# Designing a minibinder for a DUF2147 protein from Nisaea

The binder covered a stretch of β-strands and neighbouring loops on a DUF2147 domain-containing protein from Nisaea. This surface mixed nonpolar side chains with several arginines, a glycine-rich loop and a loop bearing a tryptophan. All structures and binding outcomes here were computed, and none was measured.

Target sequence: MRRAALPLLALALLLGAGGARADGVEGVWGFVGTDGAARCGGTAVLVFHDGIYARVLPKLGTLSGVKAHVMGSSTYAFSGDRLEVAPVLTWTAPEPARSYLLRRGAAPELVREGDPPARLKPCPELDASRLIP

Starting binder, 86 residues: MTKEEYIEKMLEIGKKYNLEDLDDDKLLEEALKELKKVLIKFIIDNLGEKGLKKVPEDKQDEILYEFIFSIAEGEGEKYLKYIVNQ

Predicted starting complex, target first:
Amino acid sequence: MRRAALPLLALALLLGAGGARADGVEGVWGFVGTDGAARCGGTAVLVFHDGIYARVLPKLGTLSGVKAHVMGSSTYAFSGDRLEVAPVLTWTAPEPARSYLLRRGAAPELVREGDPPARLKPCPELDASRLIP
Amino acid sequence: MTKEEYIEKMLEIGKKYNLEDLDDDKLLEEALKELKKVLIKFIIDNLGEKGLKKVPEDKQDEILYEFIFSIAEGEGEKYLKYIVNQ
Repeated sequence: MRRAALPLLALALLLGAGGARADGVEGVWGFVGTDGAARCGGTAVLVFHDGIYARVLPKLGTLSGVKAHVMGSSTYAFSGDRLEVAPVLTWTAPEPARSYLLRRGAAPELVREGDPPARLKPCPELDASRLIP
Repeated sequence: MTKEEYIEKMLEIGKKYNLEDLDDDKLLEEALKELKKVLIKFIIDNLGEKGLKKVPEDKQDEILYEFIFSIAEGEGEKYLKYIVNQ
């Protein structure tokens, strides 16, 4: 029998070299801009950290205090390739429950198919634990 | 200022500063100042100066920050239509 042990070992070595983490969605994600790159530098990011989903403006901390860094938060659950985000309940910008698909690979993406459609890419230089203390 | 004029002016400032892709702290501060002037005028024109007590500065800032977030999602106009009816 036949092929299972050798292919699995080789696959494990490839995945280990890439720094692949099993958490999948943990971290900071930027919206894909007009140039196809994640906008991680100043405007708006989504943060997934330890079960908490947050909407964050990373550059506004000095202007408005703690509320300005986090515009709203709720919880998320991630299983397989599916990310489910609970509603954000504020009067200024309520968000319904939303679903994302994680597209894995060398350049992972989170995709929301509607209301509105969105694509997000990781922002590896931003630290989720520092954006939502 | 009418709701329609407010929406037009806010979107105009968003385009002027290219807020969807902006990565410059000084320009972001300038944009926020311009946006805040328009929001304050809209509040006064529609609620009188008493409206500034109903929508205090922390709420004003929250509205502006949510608008910037909505532009990053490509939904700036939808957000403005929502908030002017609140």

The binder initially laid its fourth helix across the strands, with Tyr65 and Phe69 against target residues including Leu57. Its fifth helix met the target's Trp91 loop, and an acidic binder loop approached target Arg39. Each trial mutated the working design, the best one so far, and was compared with it.

## Trial 1

Mutating tyrosine 79 to glutamine and isoleucine 83 to leucine was predicted to strengthen binding. In the fifth helix, Gln79 kept the hydrogen bond to the backbone of target Thr92 but gave up contact with Ala93, while Leu83 still lay against target Trp91. Binder Ile63 and Glu66 gained contacts on the same loop, suggesting a closer fit. Both mutations entered the working design.

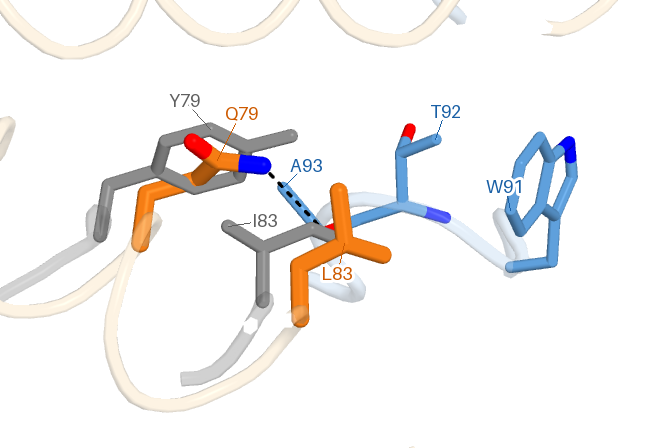
Binder mutations Tyr79 to Gln and Ile83 to Leu beside target Trp91, Thr92 and Ala93, with old side chains gray, new ones orange and target residues blue. Here and below, any dashes link polar atoms that lie close in one sampled model; only those that persist from model to model count as bonds in the text.

## Trial 2

Glutamate 20 to proline, phenylalanine 69 to methionine, glutamate 73 to aspartate and glutamine 79 to aspartate made a far poorer predicted binder. No reliable pose emerged. Phe69 had rested on target Phe31, Ala44 and Leu57, and Glu73 had paired with target Arg98 and Arg112. Losing the ring or shortening the acid could have mattered, but the causes could not be separated.

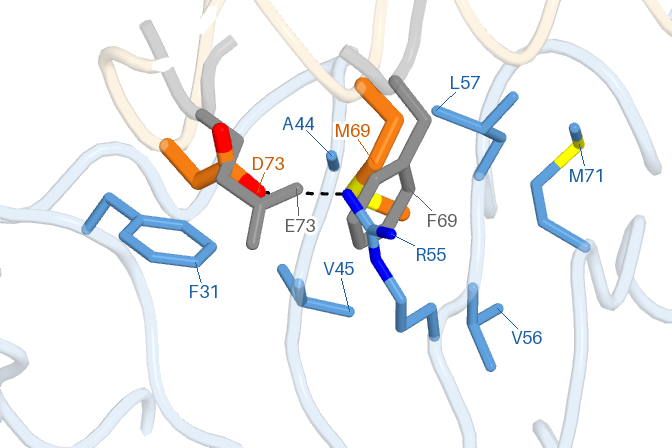
Binder Phe69 to Met and Glu73 to Asp, with target Phe31, Ala44, Arg55 and Leu57.

## Trial 3

With leucine 19 to tyrosine, aspartate 23 to asparagine, glutamate 29 to lysine and tyrosine 65 to phenylalanine, computed binding went down sharply. Binder Asp21 and position 23 lost their salt bridges to target Arg39 and Lys59, respectively, and Phe65 lacked the tyrosine's contact with target His69. Removing acids and adding a lysine probably suited this positively charged edge poorly.

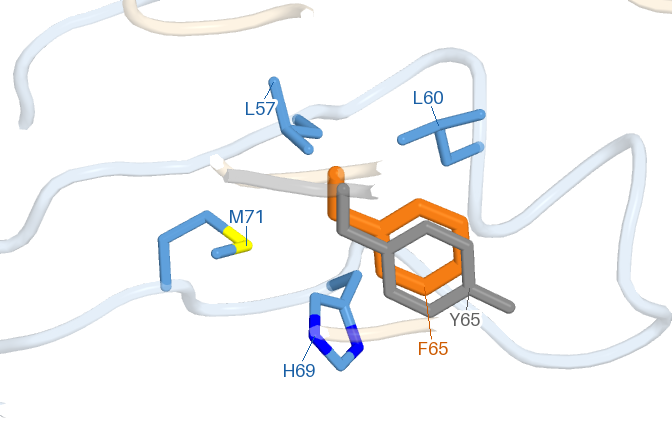
Binder Tyr65 to Phe among target Leu57, Leu60, His69 and Met71.

## Trial 4

Tyrosine 65 to histidine, isoleucine 68 to tyrosine, phenylalanine 69 to tryptophan and tyrosine 82 to methionine greatly decreased predicted affinity. The binder could not be placed with confidence. Residues 65, 68 and 69 had covered target Leu57, Thr43 and their neighbours, where a more polar ring and bulkier side chains may have fitted badly.

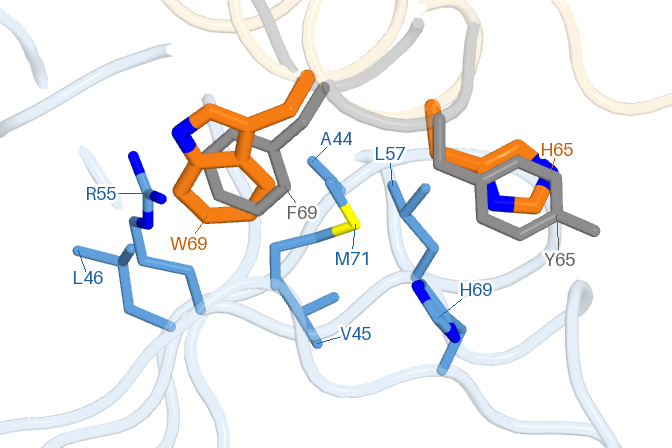
Binder Phe69 to Trp and Tyr65 to His, with target Ala44, Leu46, Leu57 and Met71.

## Trial 5

Aspartate 23 to tyrosine and lysine 59 to glutamine left predicted binding about the same. Tyr23 traded the salt bridge with target Lys59 for packing across Gly41 and Gly42, and binder Gln59 still touched target Trp91. A new salt bridge between binder Lys78 and target Asp115 may have offset the loss. The working design was unchanged.

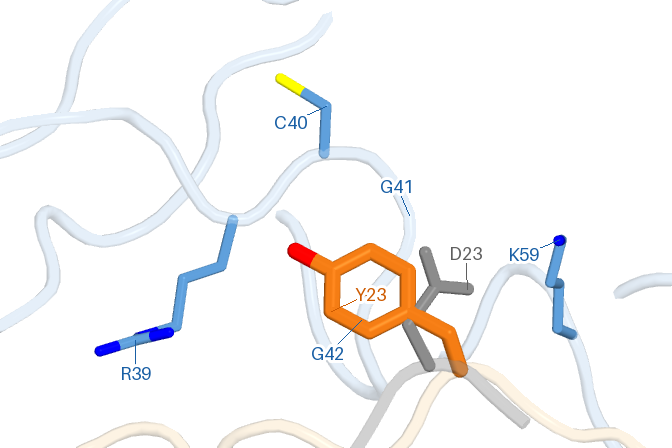
Binder Asp23 to Tyr beside target Gly41, Gly42 and Lys59.

## Trial 6

Aspartate 25 to glutamine, glutamate 62 to tyrosine, tyrosine 65 to phenylalanine and glutamate 73 to glutamine increased predicted affinity. Where Glu62 had contacted target Trp91, the Tyr62 ring spanned Met71, Trp91 and Thr92. Phe65 kept the tyrosine's partners and added target Thr62.

Gln73 exchanged its salt bridges for a hydrogen bond to target Arg112 and removed a like-charge clash with Glu95. Gln25 touched target Lys59 without the former salt bridge. Broader nonpolar packing and less repulsion plausibly outweighed the lost ion pairs, though no mutation was isolated. All four were carried forward.

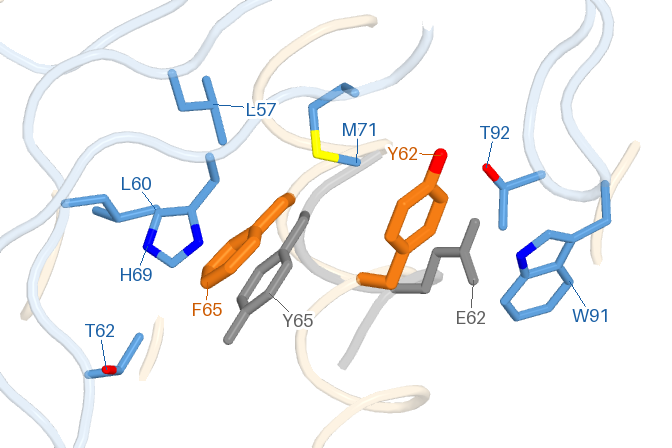
Binder Tyr65 to Phe and Glu62 to Tyr, with target Leu57, Leu60, Met71, Trp91 and Thr92.

## Trial 7

Leucine 32 to isoleucine, tyrosine 62 to glutamate, phenylalanine 65 to tyrosine and leucine 83 to isoleucine were predicted to weaken binding. Glu62 only grazed the target residues that the ring had covered, Tyr65 lost target Thr62, and Ile32 scarcely reached target Leu60. Thinner packing was the likely cost.

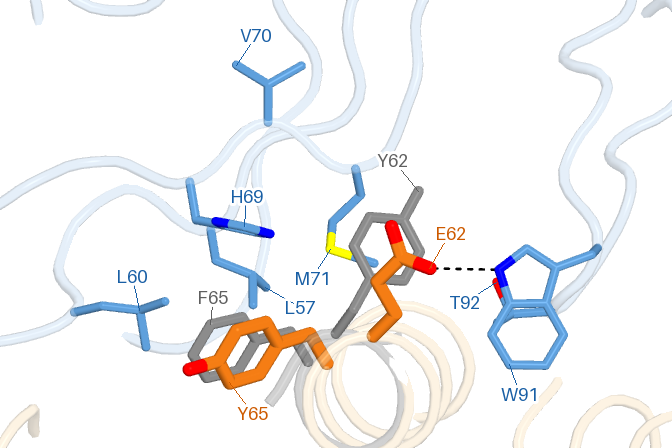
Binder Phe65 to Tyr and Tyr62 to Glu, with target Leu57, Leu60, Met71 and Trp91.

## Trial 8

Aspartate 21 to glutamine, aspartate 23 to alanine, tyrosine 62 to valine and tyrosine 82 to valine gave a poorer predicted binder. Gln21 held target Arg39 by a hydrogen bond in place of a salt bridge, and Ala23 could not bond to the backbone of target Cys40 and Gly41. The valines seemed too short: Val62 hardly met target Met71 and Trp91, and Val82 lost target Pro94.

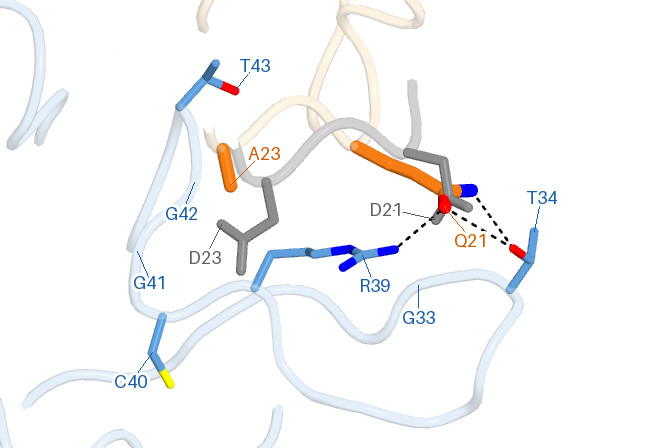
Binder Asp21 to Gln and Asp23 to Ala along target Thr34, Arg39, Cys40 and Gly41.

## Trial 9

After aspartate 23 to glutamine and tyrosine 62 to valine, computed binding went down. Gln23 kept the hydrogen bond to target Gly41 but not to Cys40, and nearby binder Asp21 let go of target Thr34. Val62 reached Trp91 alone on the target, again suggesting that a small side chain could not replace the ring.

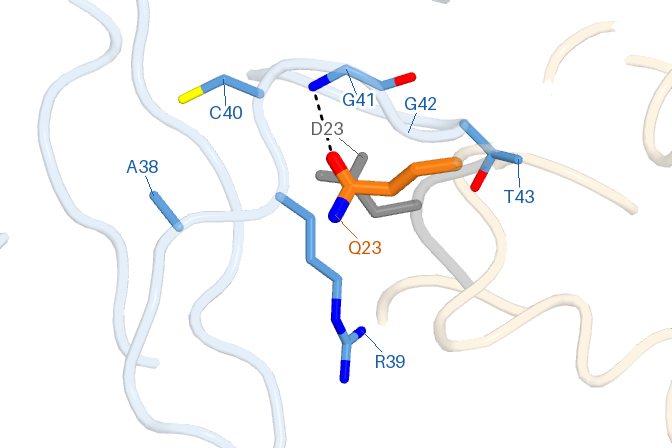
Binder Asp23 to Gln near target Arg39, Cys40, Gly41 and Gly42.

## Trial 10

Tyrosine 62 to histidine with glutamate 75 to isoleucine decreased predicted affinity steeply. His62 retained the tyrosine's partners and added a hydrogen bond to target Thr92, so its contacts did not explain the drop. Ile75, in the fifth helix, still touched target Pro116 but forfeited the salt bridge to Arg98, a possible contributor.

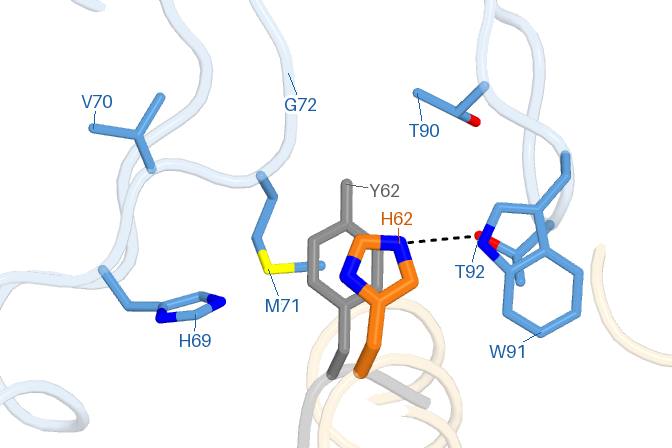
Binder Tyr62 to His beside target Met71, Trp91 and Thr92.

## Trial 11

Tyrosine 62 to lysine and glutamine 79 to tyrosine were predicted to weaken binding greatly. Lys62 merely brushed target Met71, abandoning Trp91 and Thr92. Tyr79 lay against target Ala93 without the glutamine's hydrogen bond to the Thr92 backbone. Both mutations thus appeared to loosen the hold on the same loop.

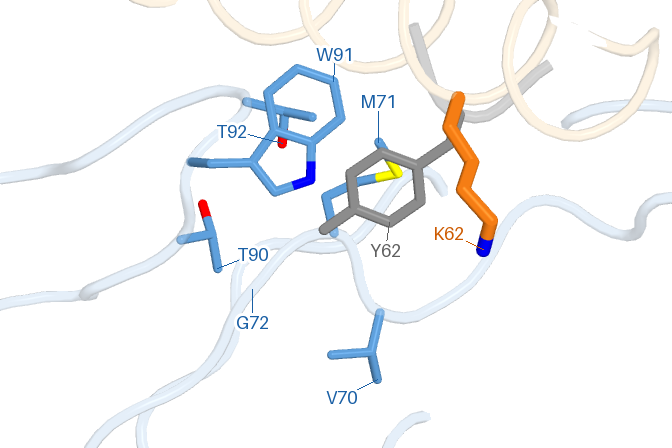
Binder Tyr62 to Lys, with target Met71, Trp91 and Thr92.

## Trial 12

Glutamine 25 to aspartate, aspartate 61 to asparagine, glutamate 75 to glycine and glycine 76 to alanine lowered computed binding. Asp25 restored the salt bridge with target Lys59, but Gly75 lost the one with target Arg98 and most of the packing against Pro116. Asn61 and Ala76 made no lasting target contact. Binder Asp23 also lost its hydrogen bonds to the target backbone, and the losses apparently prevailed.

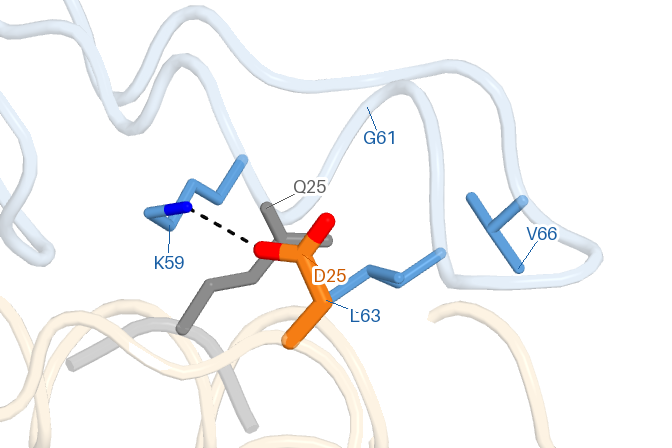
Binder Gln25 to Asp near target Lys59, Gly61 and Leu63.

## Trial 13

The variant with glutamate 29 to leucine and leucine 83 to phenylalanine was a poorer predicted binder. Glu29, in the second helix, had hydrogen-bonded to the backbone of target Gly61, and Leu83 had by now settled against target Thr92. Neither replacement kept a steady contact, so the added nonpolar surface probably went unused.

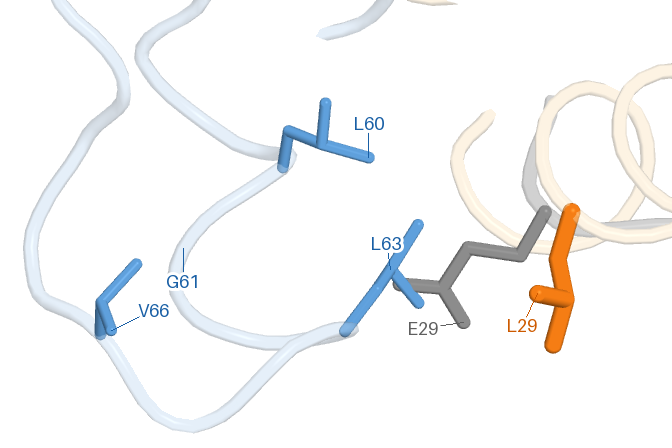
Binder Glu29 to Leu beside target Leu60, Gly61 and Leu63.

## Trial 14

Lysine 59 to arginine, phenylalanine 65 to methionine, isoleucine 68 to leucine and glutamine 79 to histidine sent computed binding far down. Met65 missed target Leu60 and Thr62, while Leu68 remained marginal. Around the target's Trp91 loop, Arg59 made little contact, His79 lacked the Thr92 hydrogen bond, and binder Tyr62 lost its packing. Neighbouring parts of the interface seemed to loosen together.

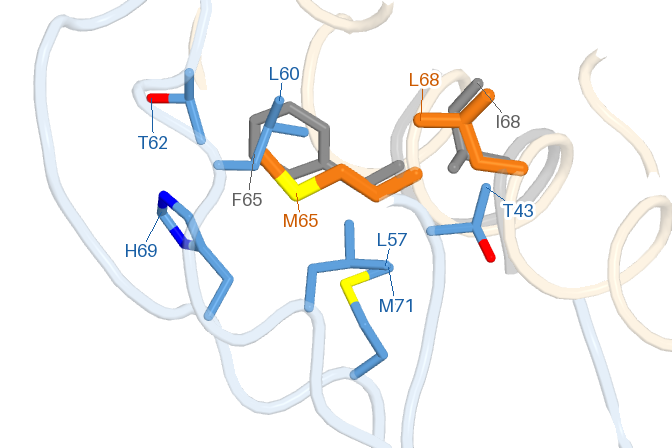
Binder Phe65 to Met and Ile68 to Leu, with target Thr43, Leu57, Leu60 and Met71.

## Trial 15

Aspartate 23 to asparagine and tyrosine 82 to phenylalanine decreased predicted affinity. Asn23 bonded to the backbone of target Gly41 and Gly42 instead of Cys40 and Gly41, while Phe82 kept target Thr92 and Pro94. Binder Leu28, Glu29 and Leu32 each lost a contact, hinting at a shifted second helix, but the cause remained unclear.

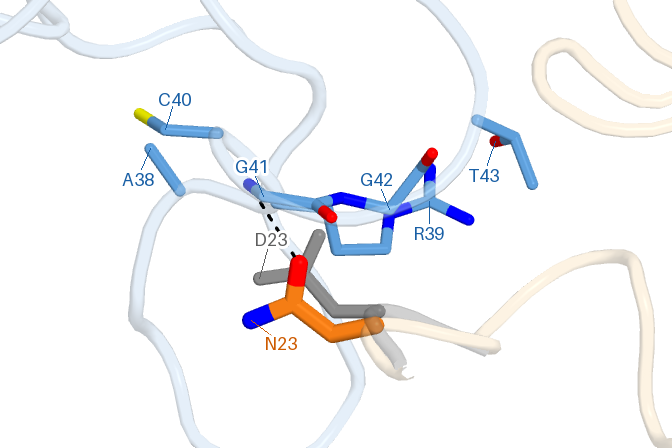
Binder Asp23 to Asn along target Arg39, Cys40, Gly41 and Gly42.

## Trial 16

Tyrosine 62 to glutamate and phenylalanine 65 to tyrosine were predicted to weaken binding. Glu62 hydrogen-bonded to target Trp91 but gave up the ring's packing, and Tyr65 again lost target Thr62. Reversing just these two mutations from trial 6 showed that the pair mattered to the prediction, without dividing the credit between them.

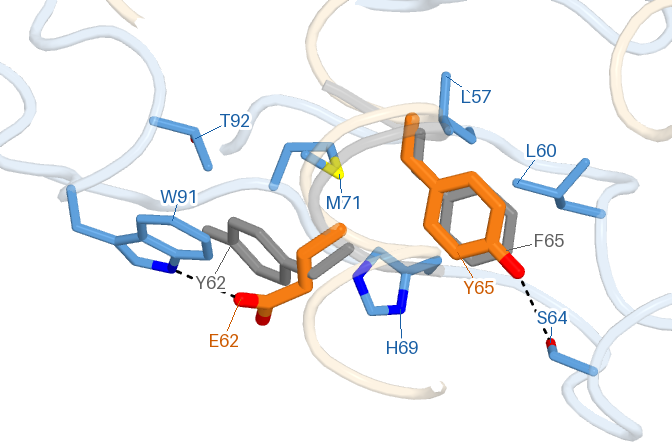
Binder Phe65 to Tyr and Tyr62 to Glu, with target Leu57, His69, Met71 and Trp91.

## Trial 17

Tyrosine 62 to threonine and phenylalanine 69 to glutamate produced a much poorer predicted binder. Its position on the target was uncertain. Both rings were gone, and a charge now faced target Ala44, Leu46, Val56 and Leu57, where shedding water would probably be costly despite nearby Arg55.

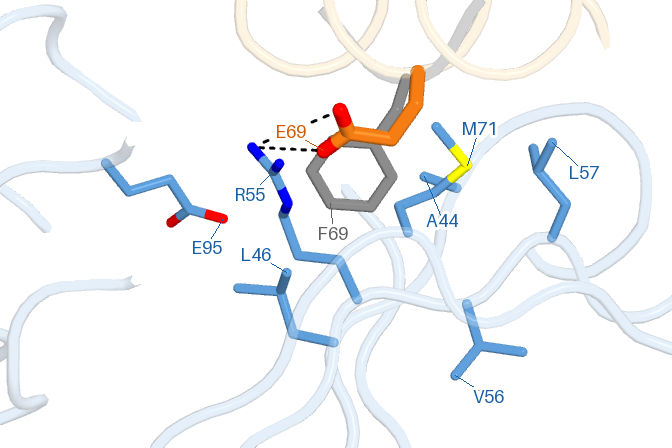
Binder Phe69 to Glu among target Ala44, Leu46, Arg55 and Leu57.

## Trial 18

With phenylalanine 65 to lysine and glutamate 75 to leucine, predicted affinity fell sharply. No dependable bound arrangement was found. Lysine brought charge to the site on target Leu57, Leu60 and Met71, and leucine could not pair with target Arg98. Either could have contributed.

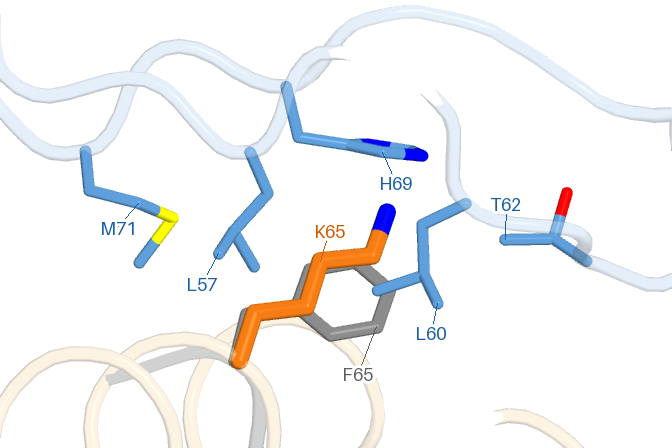
Binder Phe65 to Lys, laid onto the earlier design's pose, with target Leu57, Leu60 and Met71.

## What the target wanted from a binder

The best design came from trial 6 and carried Gln25, Tyr62, Phe65, Gln73, Gln79 and Leu83. It was a far better predicted binder than the start, with a confidently modelled interface.

Final binder: MTKEEYIEKMLEIGKKYNLEDLDDQKLLEEALKELKKVLIKFIIDNLGEKGLKKVPEDKQDYILFEFIFSIAQGEGEKQLKYLVNQ

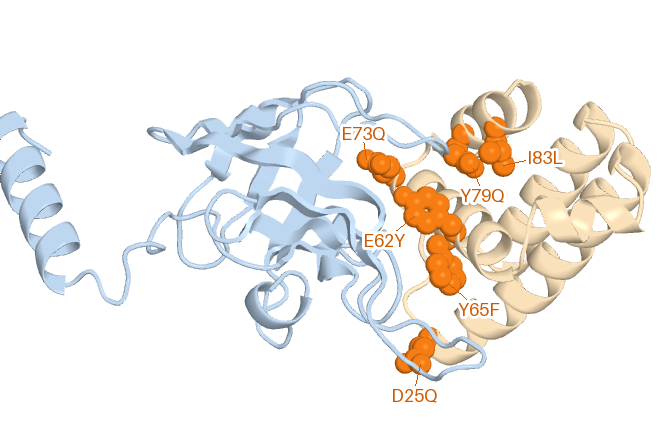
The final complex, with the target pale blue, the binder pale orange and side chains that differ from the start as orange spheres.

The predictions favored three aromatic rings along the binder's fourth helix: Tyr62 against target Met71, Trp91 and Thr92; Phe65 over target Leu57, Leu60 and Met71; and Phe69 on target Ala44, Leu46 and Leu57. Every variant replacing Phe69 lacked a reliable pose, although other mutations always accompanied the change.

Around this core, they favored polar side chains matched to particular partners. Binder Asp21, Glu66 and Glu75 paired with target Arg39, Arg55 and Arg98, respectively, while neutral Gln73 bonded to target Arg112 without repelling Glu95. Binder Asp23, Glu29 and Gln79 hydrogen-bonded to the backbone of target loops, and binder Tyr82 and Leu83 covered target Thr92.

Since mutations were tested in groups, the cautions remained inferences. The predictions argued against small or charged residues at the aromatic positions, against stripping the acid from position 75, and against adding nonpolar bulk where it found no target surface to cover.